Scientist: The target is a DUF6471 domain-containing protein from Alteromonadaceae.

Target sequence: MDRNQWRMAVQRIVRSEMSIRGVKYQGLSDRLAEVGIDQTADNLRNKVNKGILGADLLLQILFVLNARALSVETIASVLDEHE

Starting antibody Fv: VH: EVQLVESGGGLIQPGGSLRLSCVVSGFTIDDYYMSWIRQAPGKGLEWVSVILDEDNTHYADSVKGRFTISRDSSQNTLYLQMNSLRAEDTAVYYCARDNGSFYAWGQGTLVTVSS VL: DIQMTQSPSPLSASVGDRVTITCQASQDLGKSRNWYQQKPGKAPKLLIHDTSKLQAGVPSRFSGSGSGTDFTFTISSLQPEDIATYYCQQSGNFTYTFGGGTKVEIK

Computed backbone of the complex, before any changes:
């Protein structure tokens, strides 16, 4: 699997959790700010759309979204979506 | 300061139409999901509709086909077009900012549907 | 349609009492489980979001917990200003459902 498939998996995981929570990028920025993490909506949108964000930011995002457990099975499922 | 101000409520006969407005300030309506929630006199809260963007809207079954949610980004205003009104649509209508919960609300506008 | 069963309704308690309100959903829509307070003639106010997270400025005597289809709201020591109607709410995948409400009164 190439790097682009992994970047698409990151994007899909984050967007899925945002959709489940009813959260747009400004809302995500607001939630991060509540726990002392400064990220603009534009920065978040750009990083998530490219699937290029640090592992710490990914964890912070999943934390403030109250995300479901992220298992290896879930990651494999997202990669199998072929896009 | 975040503010949401509803207007356009009033007394209307069954079968009539009414358009509600919600002017917001302190944030851009495009940045959040926006919803209408209603409350019949002496009753509980009922979600009515949500807009994510102009092409992505959802409705409670009780209002599908009769109500249309929309927005005007240039005026920072949310709308609810209500057609074919029924007595059971009588309620105070609130607009609310949604980020997974309804954490900012207007004060509501009363719609009374009565012969 | 998701059904939300909220109990008790109504509830009468004394100042200082621990008050617990429960909510049961017919389906688990996800993790957005919220509690609102509404006083007569006023818009609802969000107290708790995402099951257990207090909204800024909300007193610590309010708390929430739960999992799956069952979640609870607790006032650890009821105060006179807590007279209100409380609503649970679940949202997910563009489905939004409120419980029927619990009117809390002081004896």
């Amino acid at each position: 699997m190439d790097r682009n498939q992994w970047r698409m998996a990151v994007q899909r995981i984050v967007r899925s959790e945002m959709s489940i929570r009813g959260v747009k990028y400004q809302g995500l920025s607001d939630r991060l700010a509540e726990v002392g993490i400064d990220q603009t909506a534009d920065n978040l949108r750009n990083k998530v759309n490219k699937g290029i964000l640090g592992a710490d930011l990914l964890l912070q995002i999943l934390f403030v979204l109250n995300a479901r457990a992220l298992s290896v099975e879930t990651i494999a499922s997202v990669l199998d979506e072929h896009e | 300061e975040v503010q949401l101000v509803e207007s356009g409520g009033g007394l209307i006969q069954p079968g009539g139409s009414l358009r509600l407005s919600c002017v917001v300030s302190g944030f851009t309506i495009d940045d959040y999901y926006m919803s209408w929630i209603r409350q019949a006199p002496g009753k509980g809260l009922e979600w009515v509709s949500v807009i994510l963007d102009e092409d992505n809207t959802h409705y409670a079954d009780s209002v599908k086909g009769r109500f249309t949610i929309s927005r005007d980004s240039s005026q920072n205003t949310l709308y609810l077009q209500m057609n074919s009104l029924r007595a059971e649509d009588t309620a105070v209508y609130y607009c609310a900012r949604d980020n997974g919960s309804f954490y900012a609300w207007g004060q509501g506008t009363l719609v009374t549907v009565s012969s | 349609d998701i059904q939300m069963t909220q109990s008790p309704s109504p509830l009468s308690a004394s100042v200082g009492d621990r008050v617990t309100i429960t909510c049961q959903a017919s389906q688990d829509l996800g993790k957005s489980r919220n509690w609102y307070q509404q006083k007569p003639g006023k818009a609802p106010k969000l107290l708790i979001h995402d099951t257990s997270k207090l909204q800024a400025g909300v007193p610590s005597r309010f708390s929430g917990s739960g999992s799956g289809t069952d979640f609870t709201f607790t006032i650890s020591s009821l105060q006179p200003e807590d007279i209100a109607t409380y609503y649970c709410q679940q949202s997910g995948n563009f489905t939004y459902t409120f419980g029927g409400g619990t009117k809390v009164e002081i004896k």

Colleague: All the structures and binding outcomes here are computational predictions, and none has been measured.

Scientist: Numbering each chain sequentially, tell me whether F to L at light position 94 affects binding.

Colleague: It seems to: predicted binding improves. In CDR-L3, F94 only grazes target S19, and leucine makes no lasting contact. The ring may be needless bulk, but the contacts don't explain the gain. This variant becomes the parent sequence.

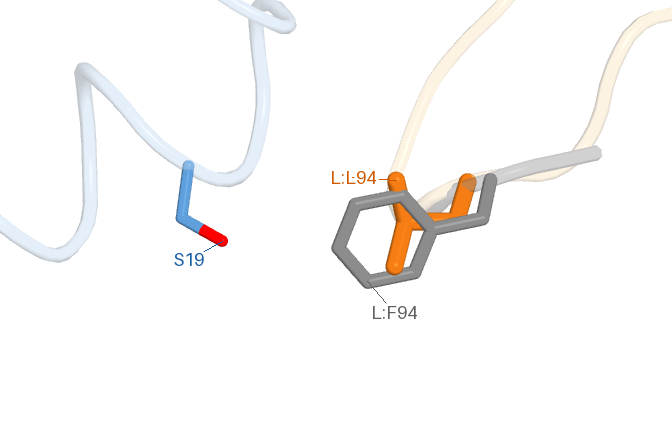
Light F to L at position 94 near target S19, with the old side chain gray, the new one orange and target residues blue. Each close-up shows one of several predicted models, with close polar atoms joined by dashes; a bond that most other predictions lack is treated as absent in the text.

Scientist: Briefly: L to E at heavy 52, G to D at light 92, N to I at light 93, and binding?

Colleague: Predicted to impair it, so the parent sequence stays. Heavy E52 keeps the backbone hydrogen bond to target K24 and adds packing against it, while light D92 only brushes target I20 and R21. Light I93 loses asparagine's backbone hydrogen bond with target I20. That could be the cost, though these mutations aren't separated here.

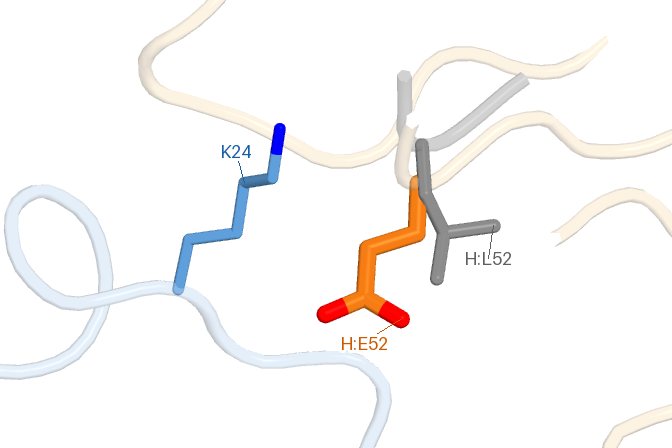
Heavy L to E at position 52, with target K24.

Scientist: Characterise the effect of D to L at heavy 31, K to S at light 31 and S to I at light 32.

Colleague: Unfavourable: modelled binding suffers, and we keep none. Heavy L31 rests against target Q26 as aspartate does. Light S31 removes a positive charge near target R21, and light I32 packs against that arginine. Both sound helpful, but heavy N99 loses its packing on target V23. Perhaps greasy side chains suit these polar surroundings poorly.

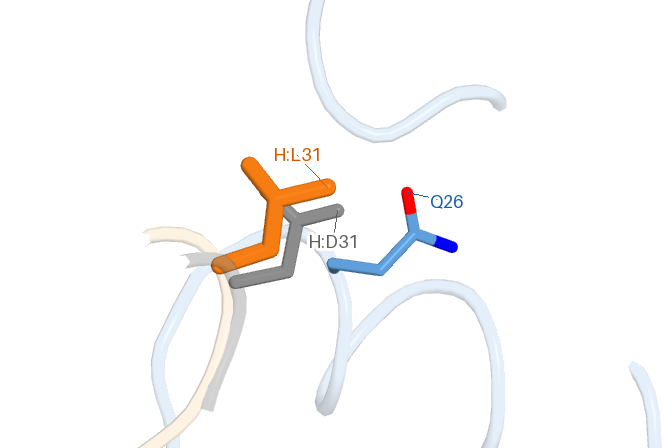
Heavy D to L at position 31, with target Q26.

Scientist: Does N to I at light 93 affect binding on its own?

Colleague: It seems to: computed binding weakens, so asparagine stays. The backbone hydrogen bond with target I20 disappears again, although light K31 now leans on I20. Branched isoleucine may alter the loop's shape, which would explain a side-chain mutation breaking a backbone bond. It could also account for the earlier setback involving I93.

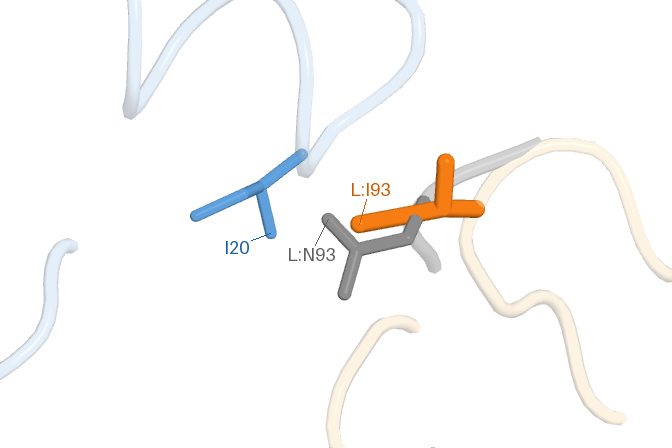
Light N to I at position 93, with target I20.

Scientist: What about L to E at heavy 52, G to L at heavy 100 and N to R at light 93?

Colleague: No real effect is predicted, and the parent sequence stands. In CDR-H3, L100 trades glycine's backbone hydrogen bond with target R21 for packing against target R21, V23, R31 and L65. Light R93 preserves the bond with target I20, and heavy E52 again lies against target K24. The added packing may merely offset what is lost.

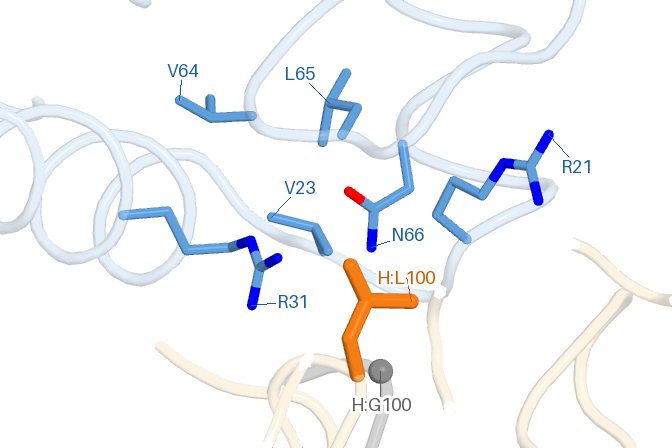
Heavy G to L at position 100, with target R21, V23, R31, V64, L65 and N66.

Scientist: Characterise the effect of L to E at heavy 52, D to I at heavy 55 and R to L at light 33.

Colleague: Favourable: predicted binding improves, and all three enter the parent sequence. Heavy E52 packs on target K24, a reasonable neighbour for an acid, and heavy Y33 reaches target V23, as in the other E52 variants. Light H49 gains a hydrogen bond to target E34. Heavy 55 and light 33 have no stable target contact before or after, but may act indirectly, so E52 can't take sole credit. Light N93 loses its bond with target I20, so that bond appears dispensable here.

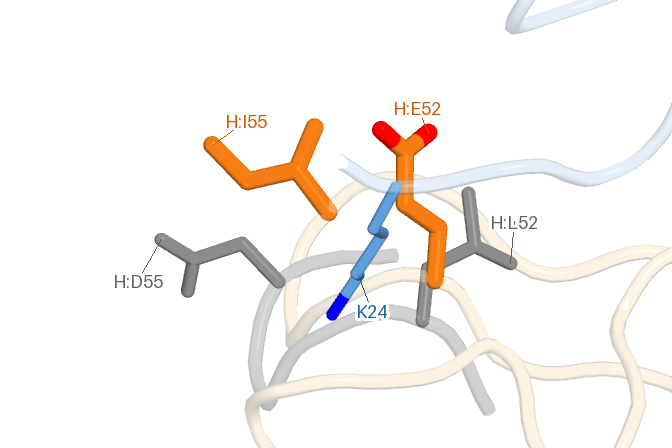
Heavy L to E at position 52 and D to I at position 55, with target K24.

Scientist: Tell me whether N to M at heavy 99, S to Y at light 32 and D to L at light 50 affect binding.

Colleague: They seem to: modelled binding weakens sharply, and none is kept. Heavy M99 loses asparagine's hydrogen bond to the backbone of target G27. Light L50 gives up aspartate's salt bridge with target R31 and hydrogen bond to target N66. Light Y32 exchanges a hydrogen bond to target R21 for packing and bonds to the backbone of target L65 and N66. The new contacts probably can't replace the lost polar pairings.

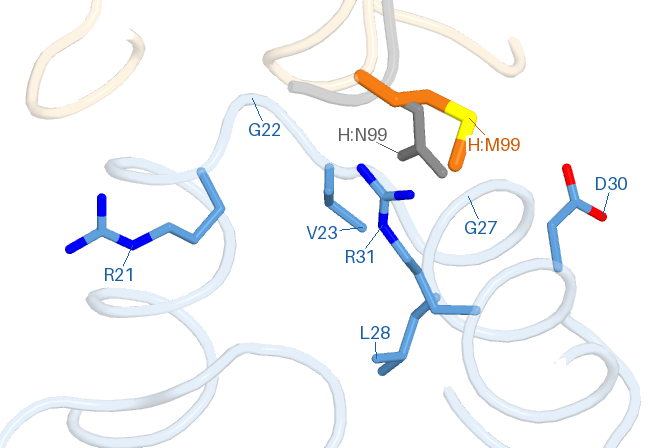
Heavy N to M at position 99, with target R21, G22, V23, G27, L28, D30 and R31.

Scientist: Briefly: E to D at heavy 54, D to Y at heavy 98, G to D at light 92, and binding?

Colleague: Predicted to improve it, making this the parent sequence. Light D92 forms salt bridges with target R21 and R68, which glycine cannot. Heavy Y98 packs on target G22, which aspartate only skims, and heavy N99 gains packing on target V23 and R31. Heavy 54 stays out of contact. The bridges are a plausible cause, but the earlier D92 variant lacks them, so they seem to depend on context.

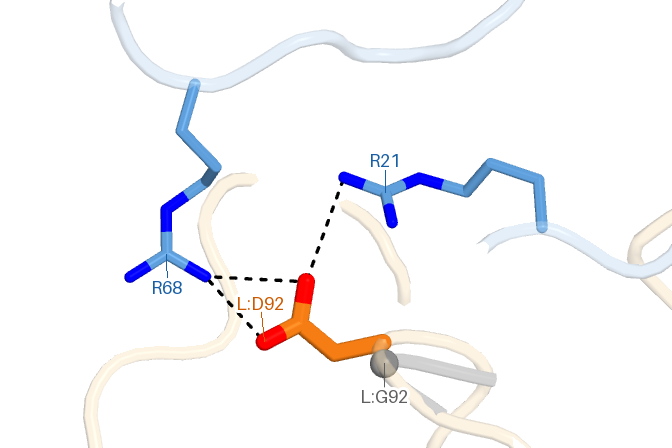
Light G to D at position 92, with target R21 and R68.

Scientist: Characterise the effect of Y to L at heavy 32.

Colleague: Unfavourable: expected binding suffers, so tyrosine stays. In CDR-H1, Y32 lies against Q26, G27 and D30 of a target helix and hydrogen bonds to D30. Leucine only grazes target K24 and G27. Being hydrophobic apparently isn't enough without the ring's reach and its hydroxyl.

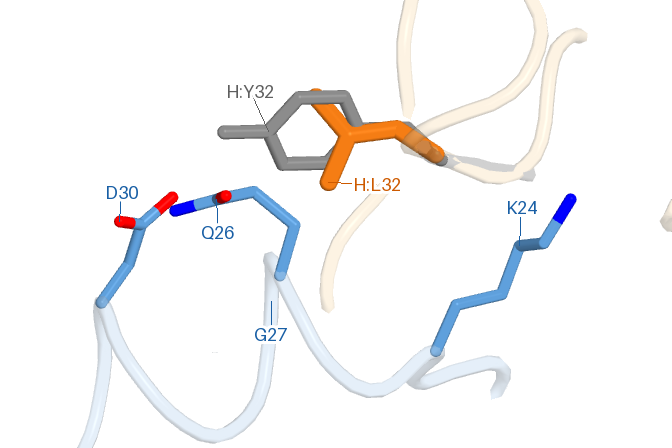
Heavy Y to L at position 32, with target K24, Q26, G27 and D30.

Scientist: And does Y to E at heavy 32 affect binding?

Colleague: It seems to: predicted binding falls steeply, and the parent sequence stays. Glutamate loses the tyrosine's contacts and puts a negative charge beside target D30. Heavy D31 also loses target Q26, and heavy N99 its bond to target G27. Repulsion on top of lost packing likely explains why this fares worse than leucine.

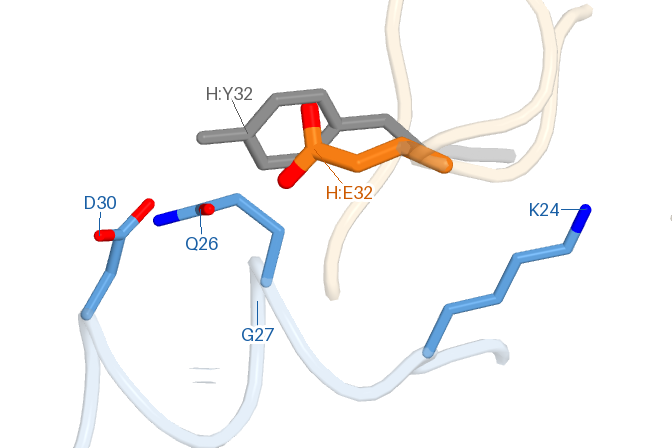
Heavy Y to E at position 32, with target K24, Q26, G27 and D30.

Scientist: Briefly: Y to K at heavy 98, Y to A at heavy 103, L to V at light 29, and binding?

Colleague: Essentially no computed effect, so nothing carries forward. Heavy K98 loses the packing on target G22, though heavy G100 gains a backbone hydrogen bond there, perhaps compensating. Heavy A103 drops a faint contact with target D30, and light 29 skims target R68 either way. Neither tyrosine looks essential in this combination.

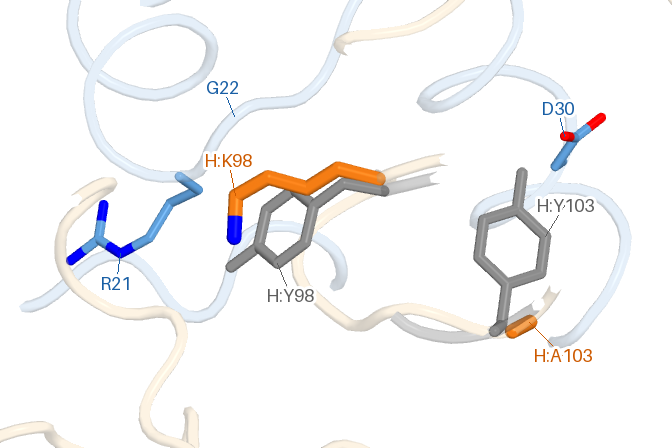
Heavy Y to K at position 98 and Y to A at position 103, with target R21, G22 and D30.

Scientist: Characterise the effect of D to S at heavy 30, N to T at heavy 99 and Y to W at heavy 103.

Colleague: Unfavourable: modelled binding suffers, and the parent sequence holds. S30 retains the backbone bond to target K24, and W103 loses only a marginal contact. T99 keeps the backbone bond to target R31, but loses the hydrogen bond to target G27 and the packing on target V23, G27 and R31. I suspect threonine is too short to replace asparagine, although that mutation isn't isolated.

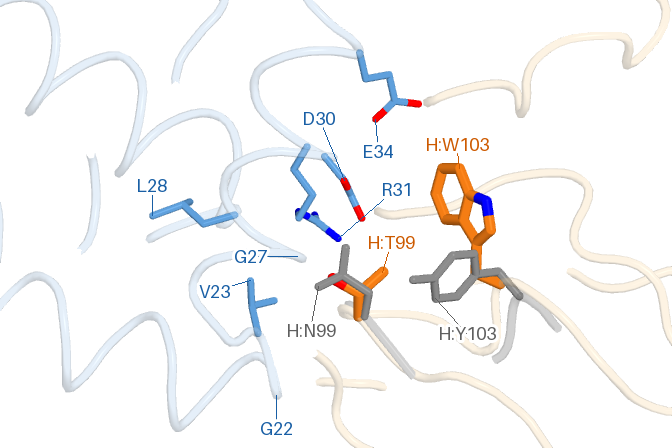
Heavy N to T at position 99 and Y to W at position 103, with target G22, V23, G27, L28, D30, R31 and E34.

Scientist: Tell me whether Y to S at heavy 32, Y to D at heavy 98 and L to I at light 29 affect binding.

Colleague: They seem to: predicted binding is much weaker, and none is kept. The variant has no reliable bound arrangement, so its contacts can't be read. It removes the rings that cover target Q26, G27, D30 and G22. Given the single mutations at heavy 32, losing that tyrosine probably contributes.

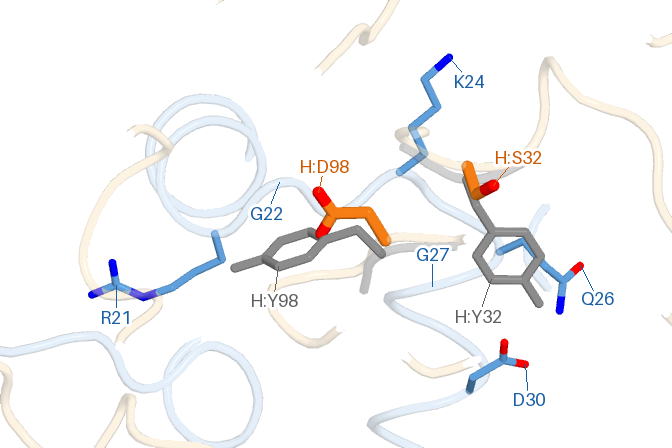
Heavy Y to S at position 32 and Y to D at position 98, with target R21, G22, K24, Q26, G27 and D30.

Scientist: Briefly: Y to R at heavy 98, L to E at light 29, S to E at light 91, and binding?

Colleague: Predicted to impair it severely, so we drop all three. Light E91 gains a salt bridge with target R31, but heavy R98 only brushes target I20, R21 and G22, and light E29 loses touch with target R68. Heavy Y32 slips off target G27, and light D28 loses its backbone bond to R68. Since the K98 variant is tolerated, positive charge there is an incomplete explanation. The new acids may disturb the light-chain loops.

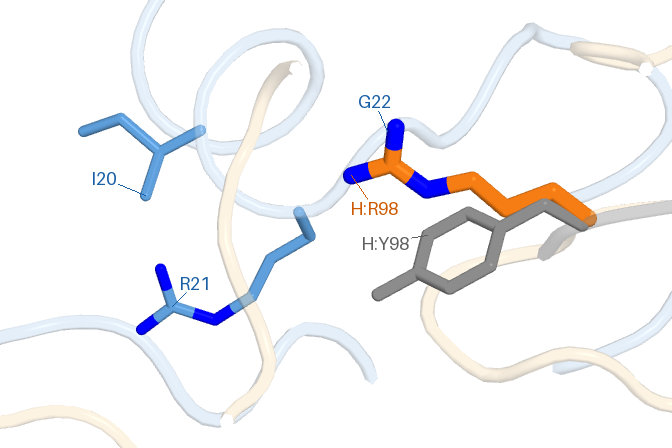
Heavy Y to R at position 98, with target I20, R21 and G22.

Scientist: Characterise the effect of L to R at light 94.

Colleague: Neutral: expected binding is about the same, and leucine stays. Arginine hydrogen bonds to target S19, including its backbone, where leucine only grazes target S19 and I20. Such bonds may barely repay the cost of displacing water and restraining a long side chain.

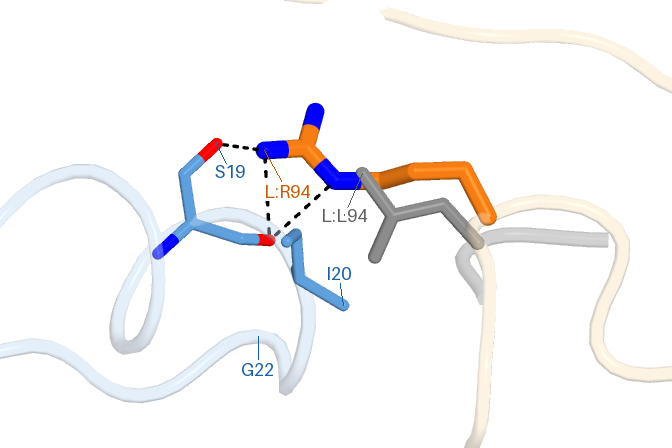
Light L to R at position 94, with target S19, I20 and G22.

Scientist: Does S to T at light 32 affect binding?

Colleague: It doesn't appear to in the predictions, so serine stays. Threonine packs against target R21, which serine only skims, but light D28 loses its salt bridge with target R68. The two may cancel.

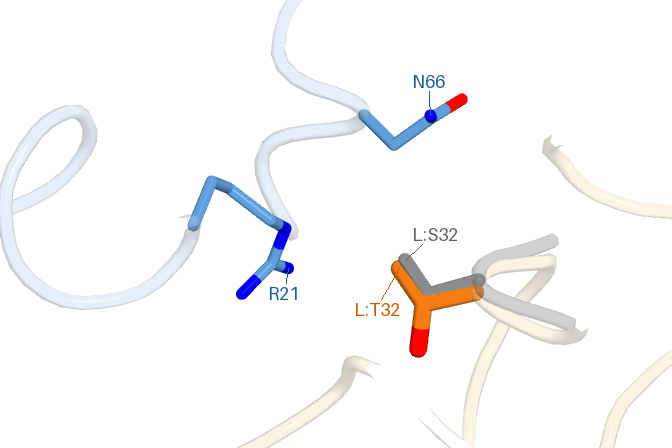
Light S to T at position 32, with target R21 and N66.

Scientist: Which design comes out best?

Colleague: The parent sequence carrying heavy E52, D54, I55 and Y98, and light L33, D92 and L94. It is predicted to bind far better than the start, with a confidently modelled interface.

Its sequence: VH: EVQLVESGGGLIQPGGSLRLSCVVSGFTIDDYYMSWIRQAPGKGLEWVSVIEDDINTHYADSVKGRFTISRDSSQNTLYLQMNSLRAEDTAVYYCARYNGSFYAWGQGTLVTVSS VL: DIQMTQSPSPLSASVGDRVTITCQASQDLGKSLNWYQQKPGKAPKLLIHDTSKLQAGVPSRFSGSGSGTDFTFTISSLQPEDIATYYCQQSDNLTYTFGGGTKVEIK

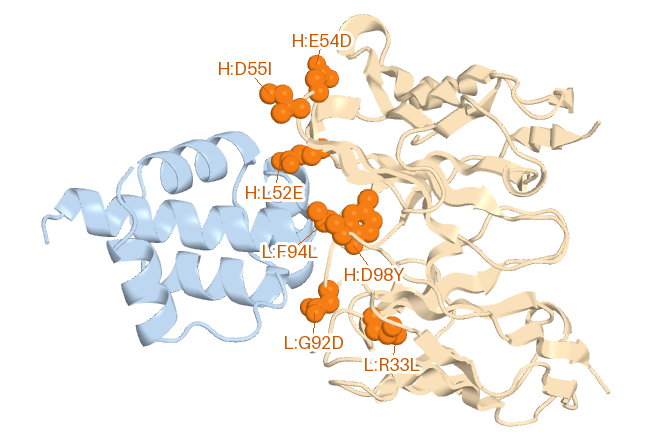
The whole final complex, with the target pale blue, the binder pale orange and side chains that differ from the start as orange spheres.

Scientist: So what does this target want from a binder?

Colleague: The predictions favour tyrosine at heavy 32, covering target Q26 and G27 and bonding to D30, which is the most direct finding. From combined mutations, they also favour asparagine at heavy 99 against target G27 and R31, and acids facing basic residues: light D50 at R31, light D92 at R21 and R68, and heavy E52 at K24. Heavy Y33 and Y98 add packing around target G22, though Y98 looks replaceable, and light 94 takes leucine or arginine over phenylalanine.

They argue against leucine or especially glutamate at heavy 32, isoleucine at light 93, and trading well-placed polar groups for hydrophobic bulk. An extra salt bridge or hydrogen bond is no guarantee of better predicted binding, particularly when established contacts give way.